Biochemist: The target is a STAS domain-containing protein from Shewanellaceae, possibly just one domain of it: MAEFQNYNNYCKVTGRLARQDVVTLWPKQDTLLAAEVELMDLSALEFIDSSGIAFLFHLVEQQQQANKPLKLINPAEQLQPLIALYNLQTLFSEA

The starting binder is a nanobody: QVQLVESGGGLVQAGDSLRLSCAASGRTSRFALMGWFRQALGKEREFVAVILWSGGSTYYTDSVKGRFTISRDNAKNTVYLQMNSLKPEDTAVYYCARGSGFPDEDTYYPEEFFYWGQGTQVTVSS

Predicted starting complex, target first:
């Protein structure tokens, strides 16, 4: 299951983020990110599927609605087809 | 604080049409996956149709393809299920649900949906 490691304005996401992991993480979603986090780093993810991506984008939108801009960085190559398919390039920032 | 309220259920005859509505309130998201599930007496709750809140991509269980249409009206925060050519086998309580994901899977499970309505009964007599 994925872990969210917060360092000031930076959150490193590690481990596995698939359908069943999202089910486990959803009830505690409000506790995953520290208040000052502005970037989520995906470089340490071992696995992610479309459900995991949707969860991360849900978190980005939730923060945007609270006027706390949040961007994703360092998507793995396996995410590129999903990013292209759903036209999600604007949710990512260069690190 | 997401709330879902279904309406539009009733008693109809085989071959009839019926339209279900699901009014949503609370937080919105482009990546909300809205869906309809149904539960017949003595059976497990089963997937019927899903729709991505933004963009309108959809997916249906095989037994309803060509007969049921899921749609959304984002201005009213409402999801619809148009059910045509109803069969007695469609008799069930129909639930609106909200989860997270994309309509790119072969099936969907109730555990993947985090907000549920109260259900609305649809009864199709022969």

Where do they meet?

Structural biologist: On a mostly helical surface. Numbering runs sequentially along each chain, without an antibody scheme. The binder's CDR1 loop meets target Glu61, Gln62 and Gln65 and a neighboring hydrophobic patch. Its CDR3 loop spans target Arg19, Trp26, Ser50 and Tyr86. All structures and outcomes here are predicted by a model, with no experimental test behind them.

Biochemist: What does Thr28Ser/Glu105Tyr do to the starting binder?

Structural biologist: It is expected to help, and becomes the best design so far. In CDR3, Glu105 forms a salt bridge with target Arg19. Tyrosine still lies against that arginine and adds hydrogen bonds to target Asp49 and Ser51, which may repay the lost charge pair. In CDR1, Ser28 gives up a backbone hydrogen bond to target Gln65. Neither change can be credited alone.

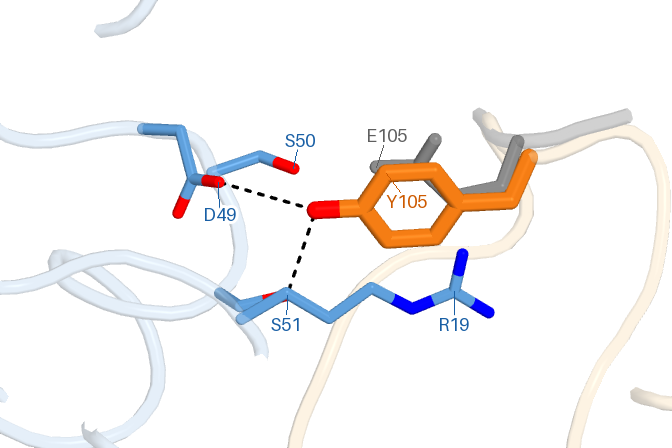
Glu105Tyr, with the old side chain gray, the new one orange, and target Arg19, Asp49, Ser50 and Ser51 blue. The close-ups each come from a single predicted structure, whose polar contacts are dashed; the discussion ignores those that don't recur across predictions.

Biochemist: And Phe31Asp, added to that?

Structural biologist: It is predicted to weaken binding greatly. Phe31 in CDR1 nestles against target Phe57, Glu61, Leu88 and Leu91, whereas the aspartate cannot be placed reliably. A small, negative side chain probably suits neither the hydrophobic patch nor the nearby glutamate.

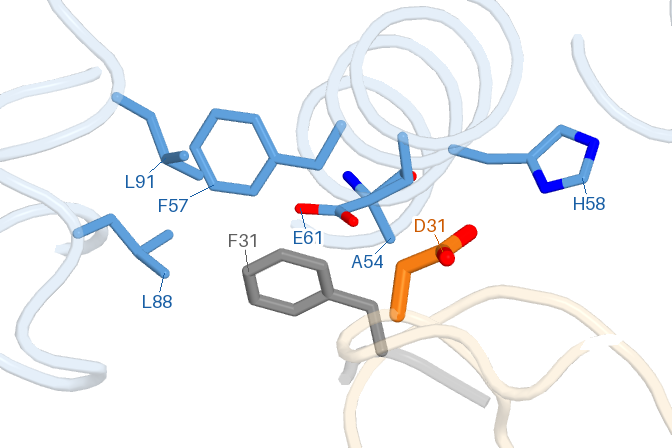
Phe31Asp with target Phe57, Glu61, Leu88 and Leu91.

Biochemist: How does Ser29Thr/Tyr109Ser fare?

Structural biologist: This candidate is computed to be unfavorable. Ser29 in CDR1 hydrogen-bonds to target Glu61, while threonine only rests against it. In CDR3, shortening Tyr109 removes its contact with target Arg19. Either loss could be responsible.

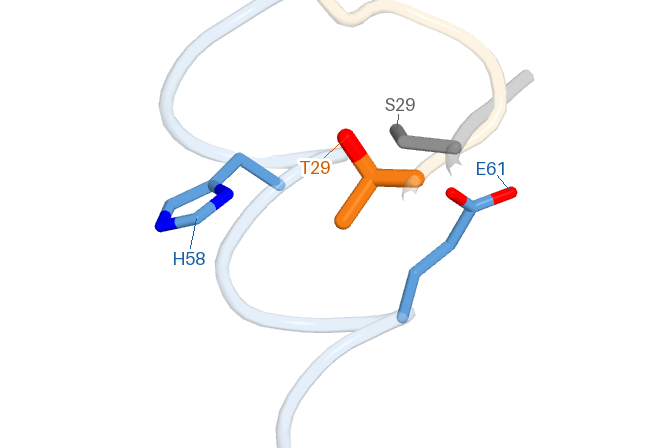
Ser29Thr with target His58 and Glu61.

Biochemist: What about Ser54Leu/Ser100Val/Glu112Asp?

Structural biologist: Together they are predicted to stabilize the complex, and all are carried forward. In CDR2, Leu54 reaches target Tyr86, where serine has no lasting contact. In CDR3, Val100 stays against target Trp26 and trades a hydrogen bond to the backbone of target Ala54 for nonpolar contact with that residue. Asp112 preserves the salt bridge to target Arg19. Binder Phe102 also gains contact with target Phe57 and Leu82, so better hydrophobic coverage is a plausible explanation.

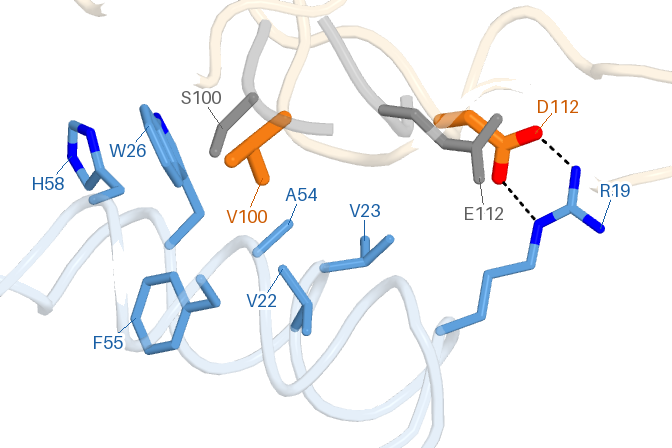
Ser100Val and Glu112Asp with target Arg19, Val23, Trp26 and Ala54.

Biochemist: What happens with Asp112Lys?

Structural biologist: The nanobody is less likely to bind, by the model. Lysine touches target Arg19 but replaces the salt bridge with a pairing of like charges, which presumably repel. Nearby, hydrogen bonds from binder Asp104 to target Ser50 and from binder Tyr105 to target Asp49 also disappear.

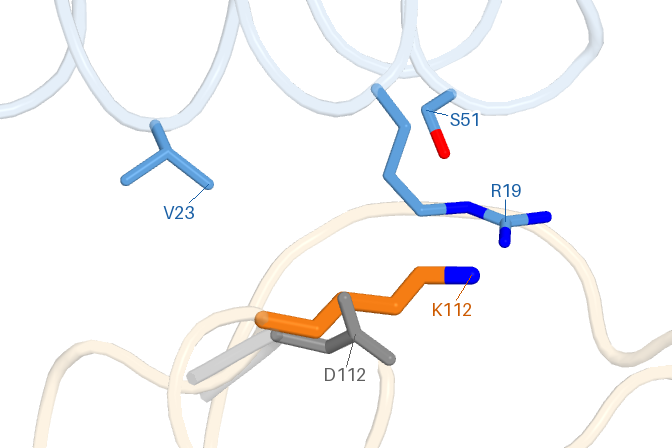
Asp112Lys with target Arg19, Val23 and Ser51.

Biochemist: And Phe114Gly, further along CDR3?

Structural biologist: That is expected to hurt badly. In the best design so far, Phe114 lies against target Val23 and Trp26. Glycine has no side chain to cover them, and may also make the loop more flexible. A new contact between binder Val100 and target Phe55 evidently does not compensate.

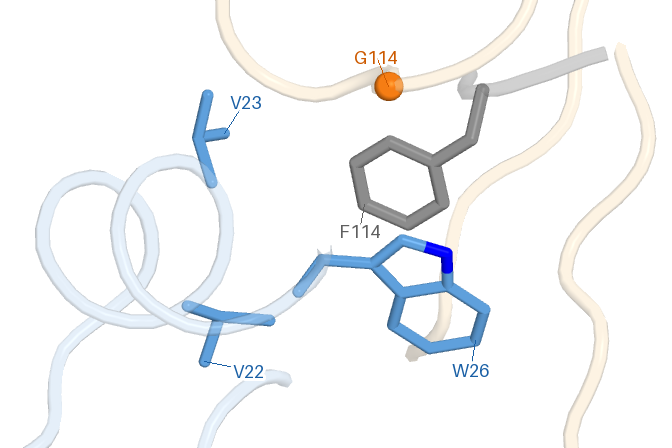
Phe114Gly with target Val22, Val23 and Trp26.

Biochemist: Back in CDR2, what does Leu54Arg do?

Structural biologist: It is predicted to destabilize the complex. Arginine fails to keep leucine's contact with target Tyr86, and binder Phe102 loses touch with target Phe57 and Leu82. The flexible, charged side chain may prefer solvent to this surface.

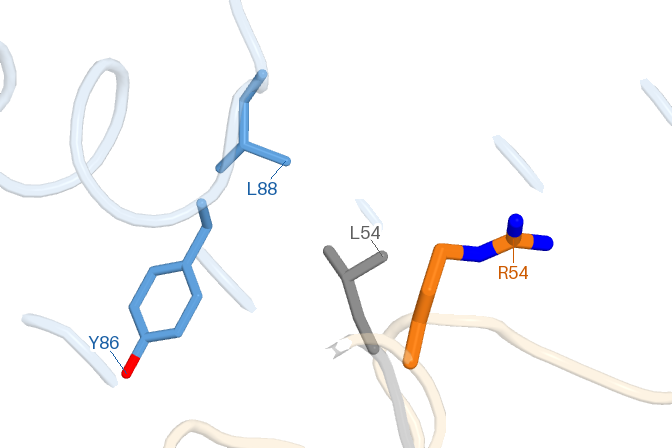
Leu54Arg with target Tyr86 and Leu88.

Biochemist: How about Leu54Tyr/Tyr108Thr?

Structural biologist: The pair is computed to be strongly unfavorable. Tyr54 still meets target Tyr86, and replacing Tyr108 in CDR3 removes only a glancing contact with target Arg19, so the direct contacts explain little. Elsewhere, binder Asp104 and Tyr105 lose their hydrogen bonds to target Ser50 and Asp49, respectively. That suggests a shift in CDR3, which either change might cause.

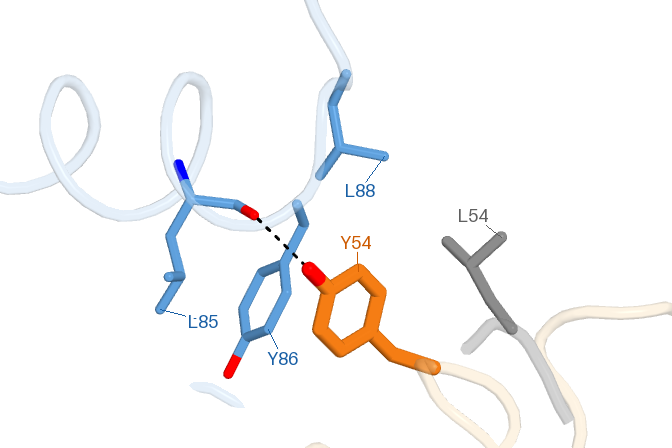
Leu54Tyr with target Leu85, Tyr86 and Leu88.

Biochemist: And Leu54His?

Structural biologist: Binding is predicted to weaken. Histidine does not settle against target Tyr86, and binder Phe102 again parts from target Phe57 and Leu82, although binder Val100 picks up target His58. This polar ring seems a poor substitute for leucine's hydrocarbon surface.

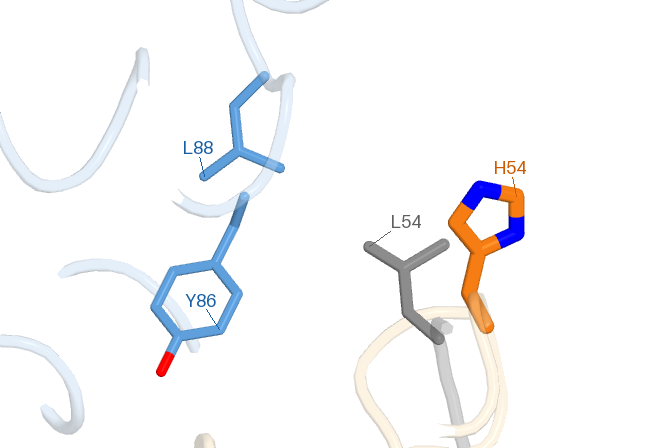
Leu54His with target Tyr86 and Leu88.

Biochemist: What comes of Leu54Asn/Phe102Ile/Tyr115Val?

Structural biologist: By the model, this candidate is much less likely to bind. Asn54 lets go of target Tyr86. In CDR3, Ile102 keeps target Ser50, Ala54 and Tyr86 but lacks phenylalanine's contacts with Phe57 and Leu82, while Val115 only grazes target Trp26, on which tyrosine rests. Packing thins in several places, so the blame cannot be divided.

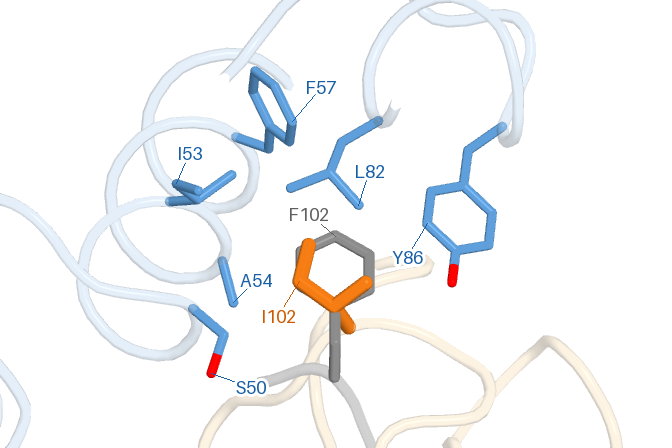
Phe102Ile with target Ser50, Ala54, Phe57, Leu82 and Tyr86.

Biochemist: And Leu52Asn/Leu54Ser/Tyr105Glu?

Structural biologist: A large destabilization is predicted. Both CDR2 leucines lean on target Tyr86, and neither polar replacement does. Glu105 restores the salt bridge to target Arg19 but forfeits tyrosine's hydrogen bonds to target Asp49 and Ser51. The recovered charge pair apparently cannot offset the combined losses.

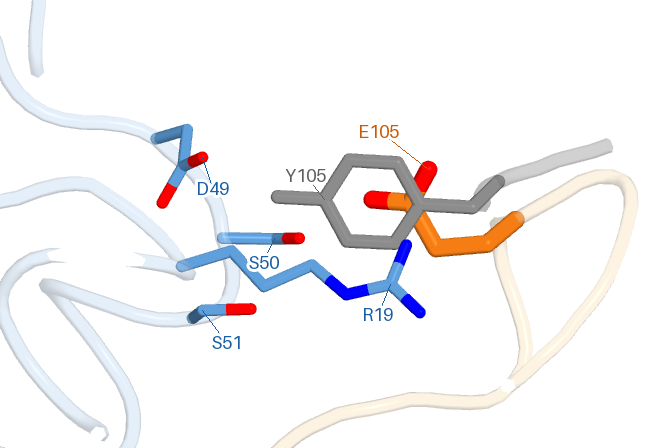
Tyr105Glu with target Arg19, Asp49, Ser50 and Ser51.

Biochemist: What does Arg27Lys do in CDR1?

Structural biologist: It is predicted to strengthen binding, and this candidate becomes the best design so far. Arg27 hydrogen-bonds to target Gln62 in the starting design, but by this stage merely lies against it. Lysine makes a hydrogen bond again while keeping the positive charge, perhaps because its compact amino group is easier to position beside the amide.

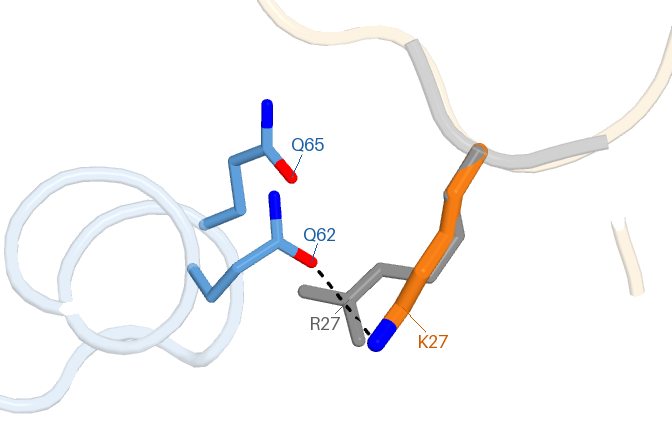
Arg27Lys with target Gln62 and Gln65.

Biochemist: From there, how does Phe102Ile/Asp112Gln compare?

Structural biologist: It is expected to hurt. Neutral Gln112 touches target Arg19 without aspartate's salt bridge. Ile102 this time retains target Phe57 and Leu82 and gains Ile53, but loses Tyr86. Binder Leu52 also leaves that tyrosine, and binder Thr107 loses its backbone hydrogen bond to target Arg19. Both charge and shape may contribute.

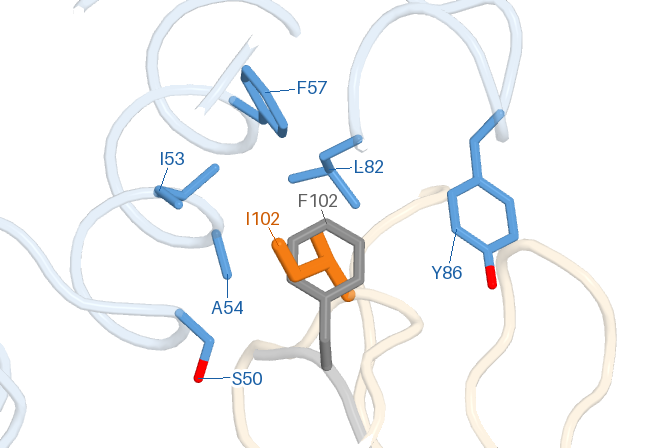
Phe102Ile with target Ile53, Phe57, Leu82 and Tyr86.

Biochemist: What about Leu54Ile/Val100Ser?

Structural biologist: That combination is computed to be unfavorable. Isoleucine maintains the contact with target Tyr86. Ser100 stays beside target Trp26 but loses valine's contact with target Ala54, and binder Tyr105 no longer hydrogen-bonds to target Ser51. Less nonpolar surface at position 100 could be the reason, though isoleucine's different branching may matter too.

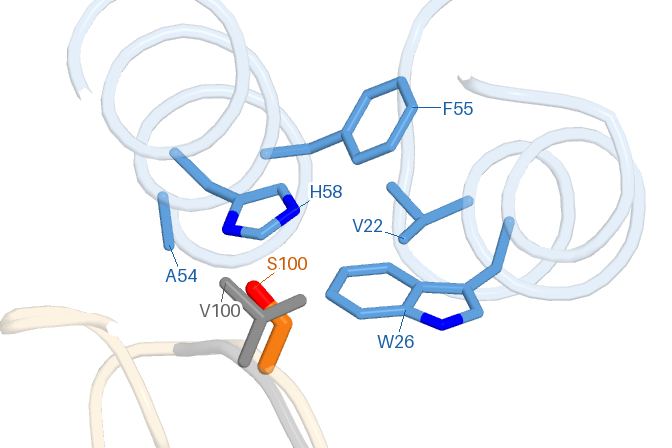
Val100Ser with target Trp26, Ala54, Phe55 and His58.

Biochemist: And Phe102Tyr?

Structural biologist: The change is predicted to weaken binding sharply. The ring still meets target Ser50, Ala54 and Tyr86, but no longer Phe57 or Leu82. Tyrosine adds only a hydroxyl, so I infer that this hydrophobic recess lacks either the room or a hydrogen-bonding partner for it.

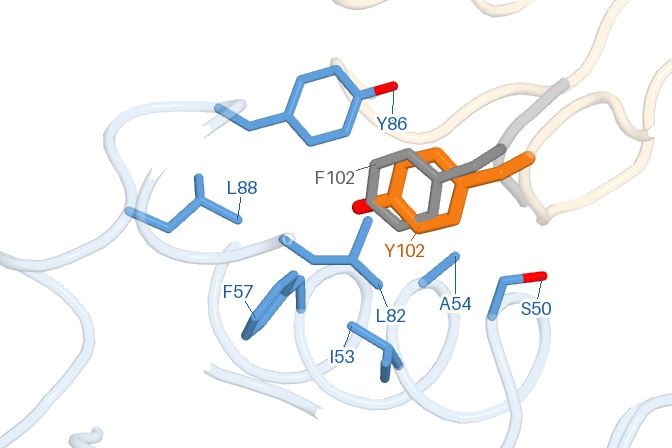
Phe102Tyr with target Ser50, Ala54, Phe57, Leu82 and Tyr86.

Biochemist: How does Leu54Asn fare on its own?

Structural biologist: It is expected to hurt a great deal. Asparagine is close to leucine in size, but it is polar and makes no sustained contact with target Tyr86. This supports a need for nonpolar surface there, although the contacts do not explain why the penalty is larger than with arginine or histidine.

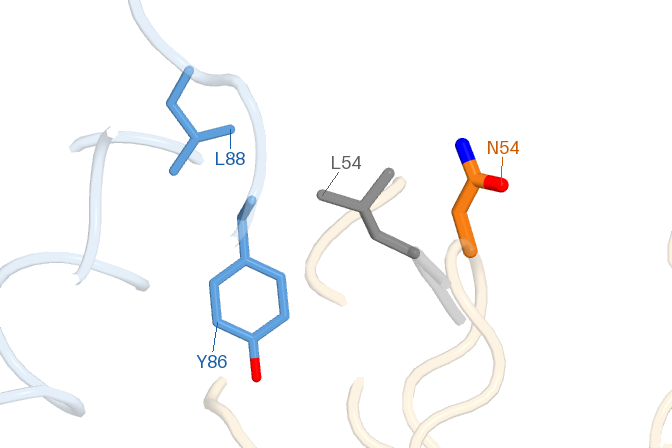
Leu54Asn with target Tyr86 and Leu88.

Biochemist: Which design comes out best overall?

Structural biologist: The one carrying Arg27Lys/Thr28Ser/Ser54Leu/Ser100Val/Glu105Tyr/Glu112Asp. By the model, it is much more likely to bind than the starting nanobody, and its interface is predicted with confidence. Its sequence is: QVQLVESGGGLVQAGDSLRLSCAASGKSSRFALMGWFRQALGKEREFVAVILWLGGSTYYTDSVKGRFTISRDNAKNTVYLQMNSLKPEDTAVYYCARGVGFPDYDTYYPEDFFYWGQGTQVTVSS

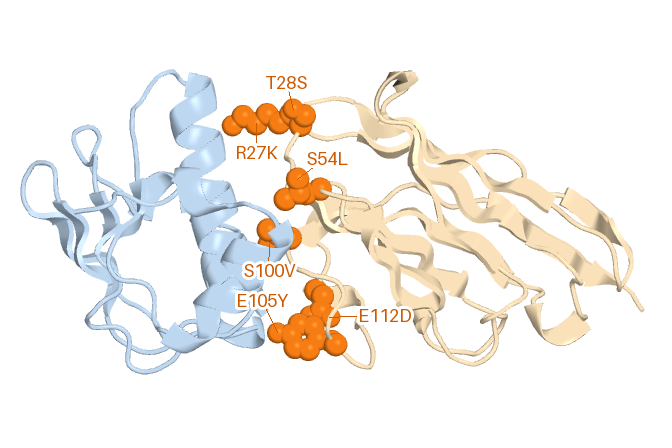
The whole final complex, with the target pale blue, the binder pale orange and the side chains that differ from the start as orange spheres.

Biochemist: So what does this target want from a binder?

Structural biologist: The predictions favor well-fitted hydrophobic side chains on all three loops. Single changes give the clearest support for binder Phe31 against target Phe57, Leu88 and Leu91; binder Phe102 against target Phe57, Leu82 and Tyr86; binder Phe114 over target Val23 and Trp26; and binder Leu54 on target Tyr86. Binder Leu52 and Val100 fit the same pattern, though their evidence comes from combined changes.

Around that core, the predictions favor matched polar partners: an acidic residue at binder position 112 for target Arg19, and lysine at 27 for target Gln62. With less certainty, they also favor binder Tyr105 for target Asp49 and Ser51, and binder Ser29 for target Glu61.

In the binder, they argue against aspartate at 31, polar or charged residues at 54, a positive charge at 112, removing the ring at 114, and adding even a hydroxyl to the ring at 102.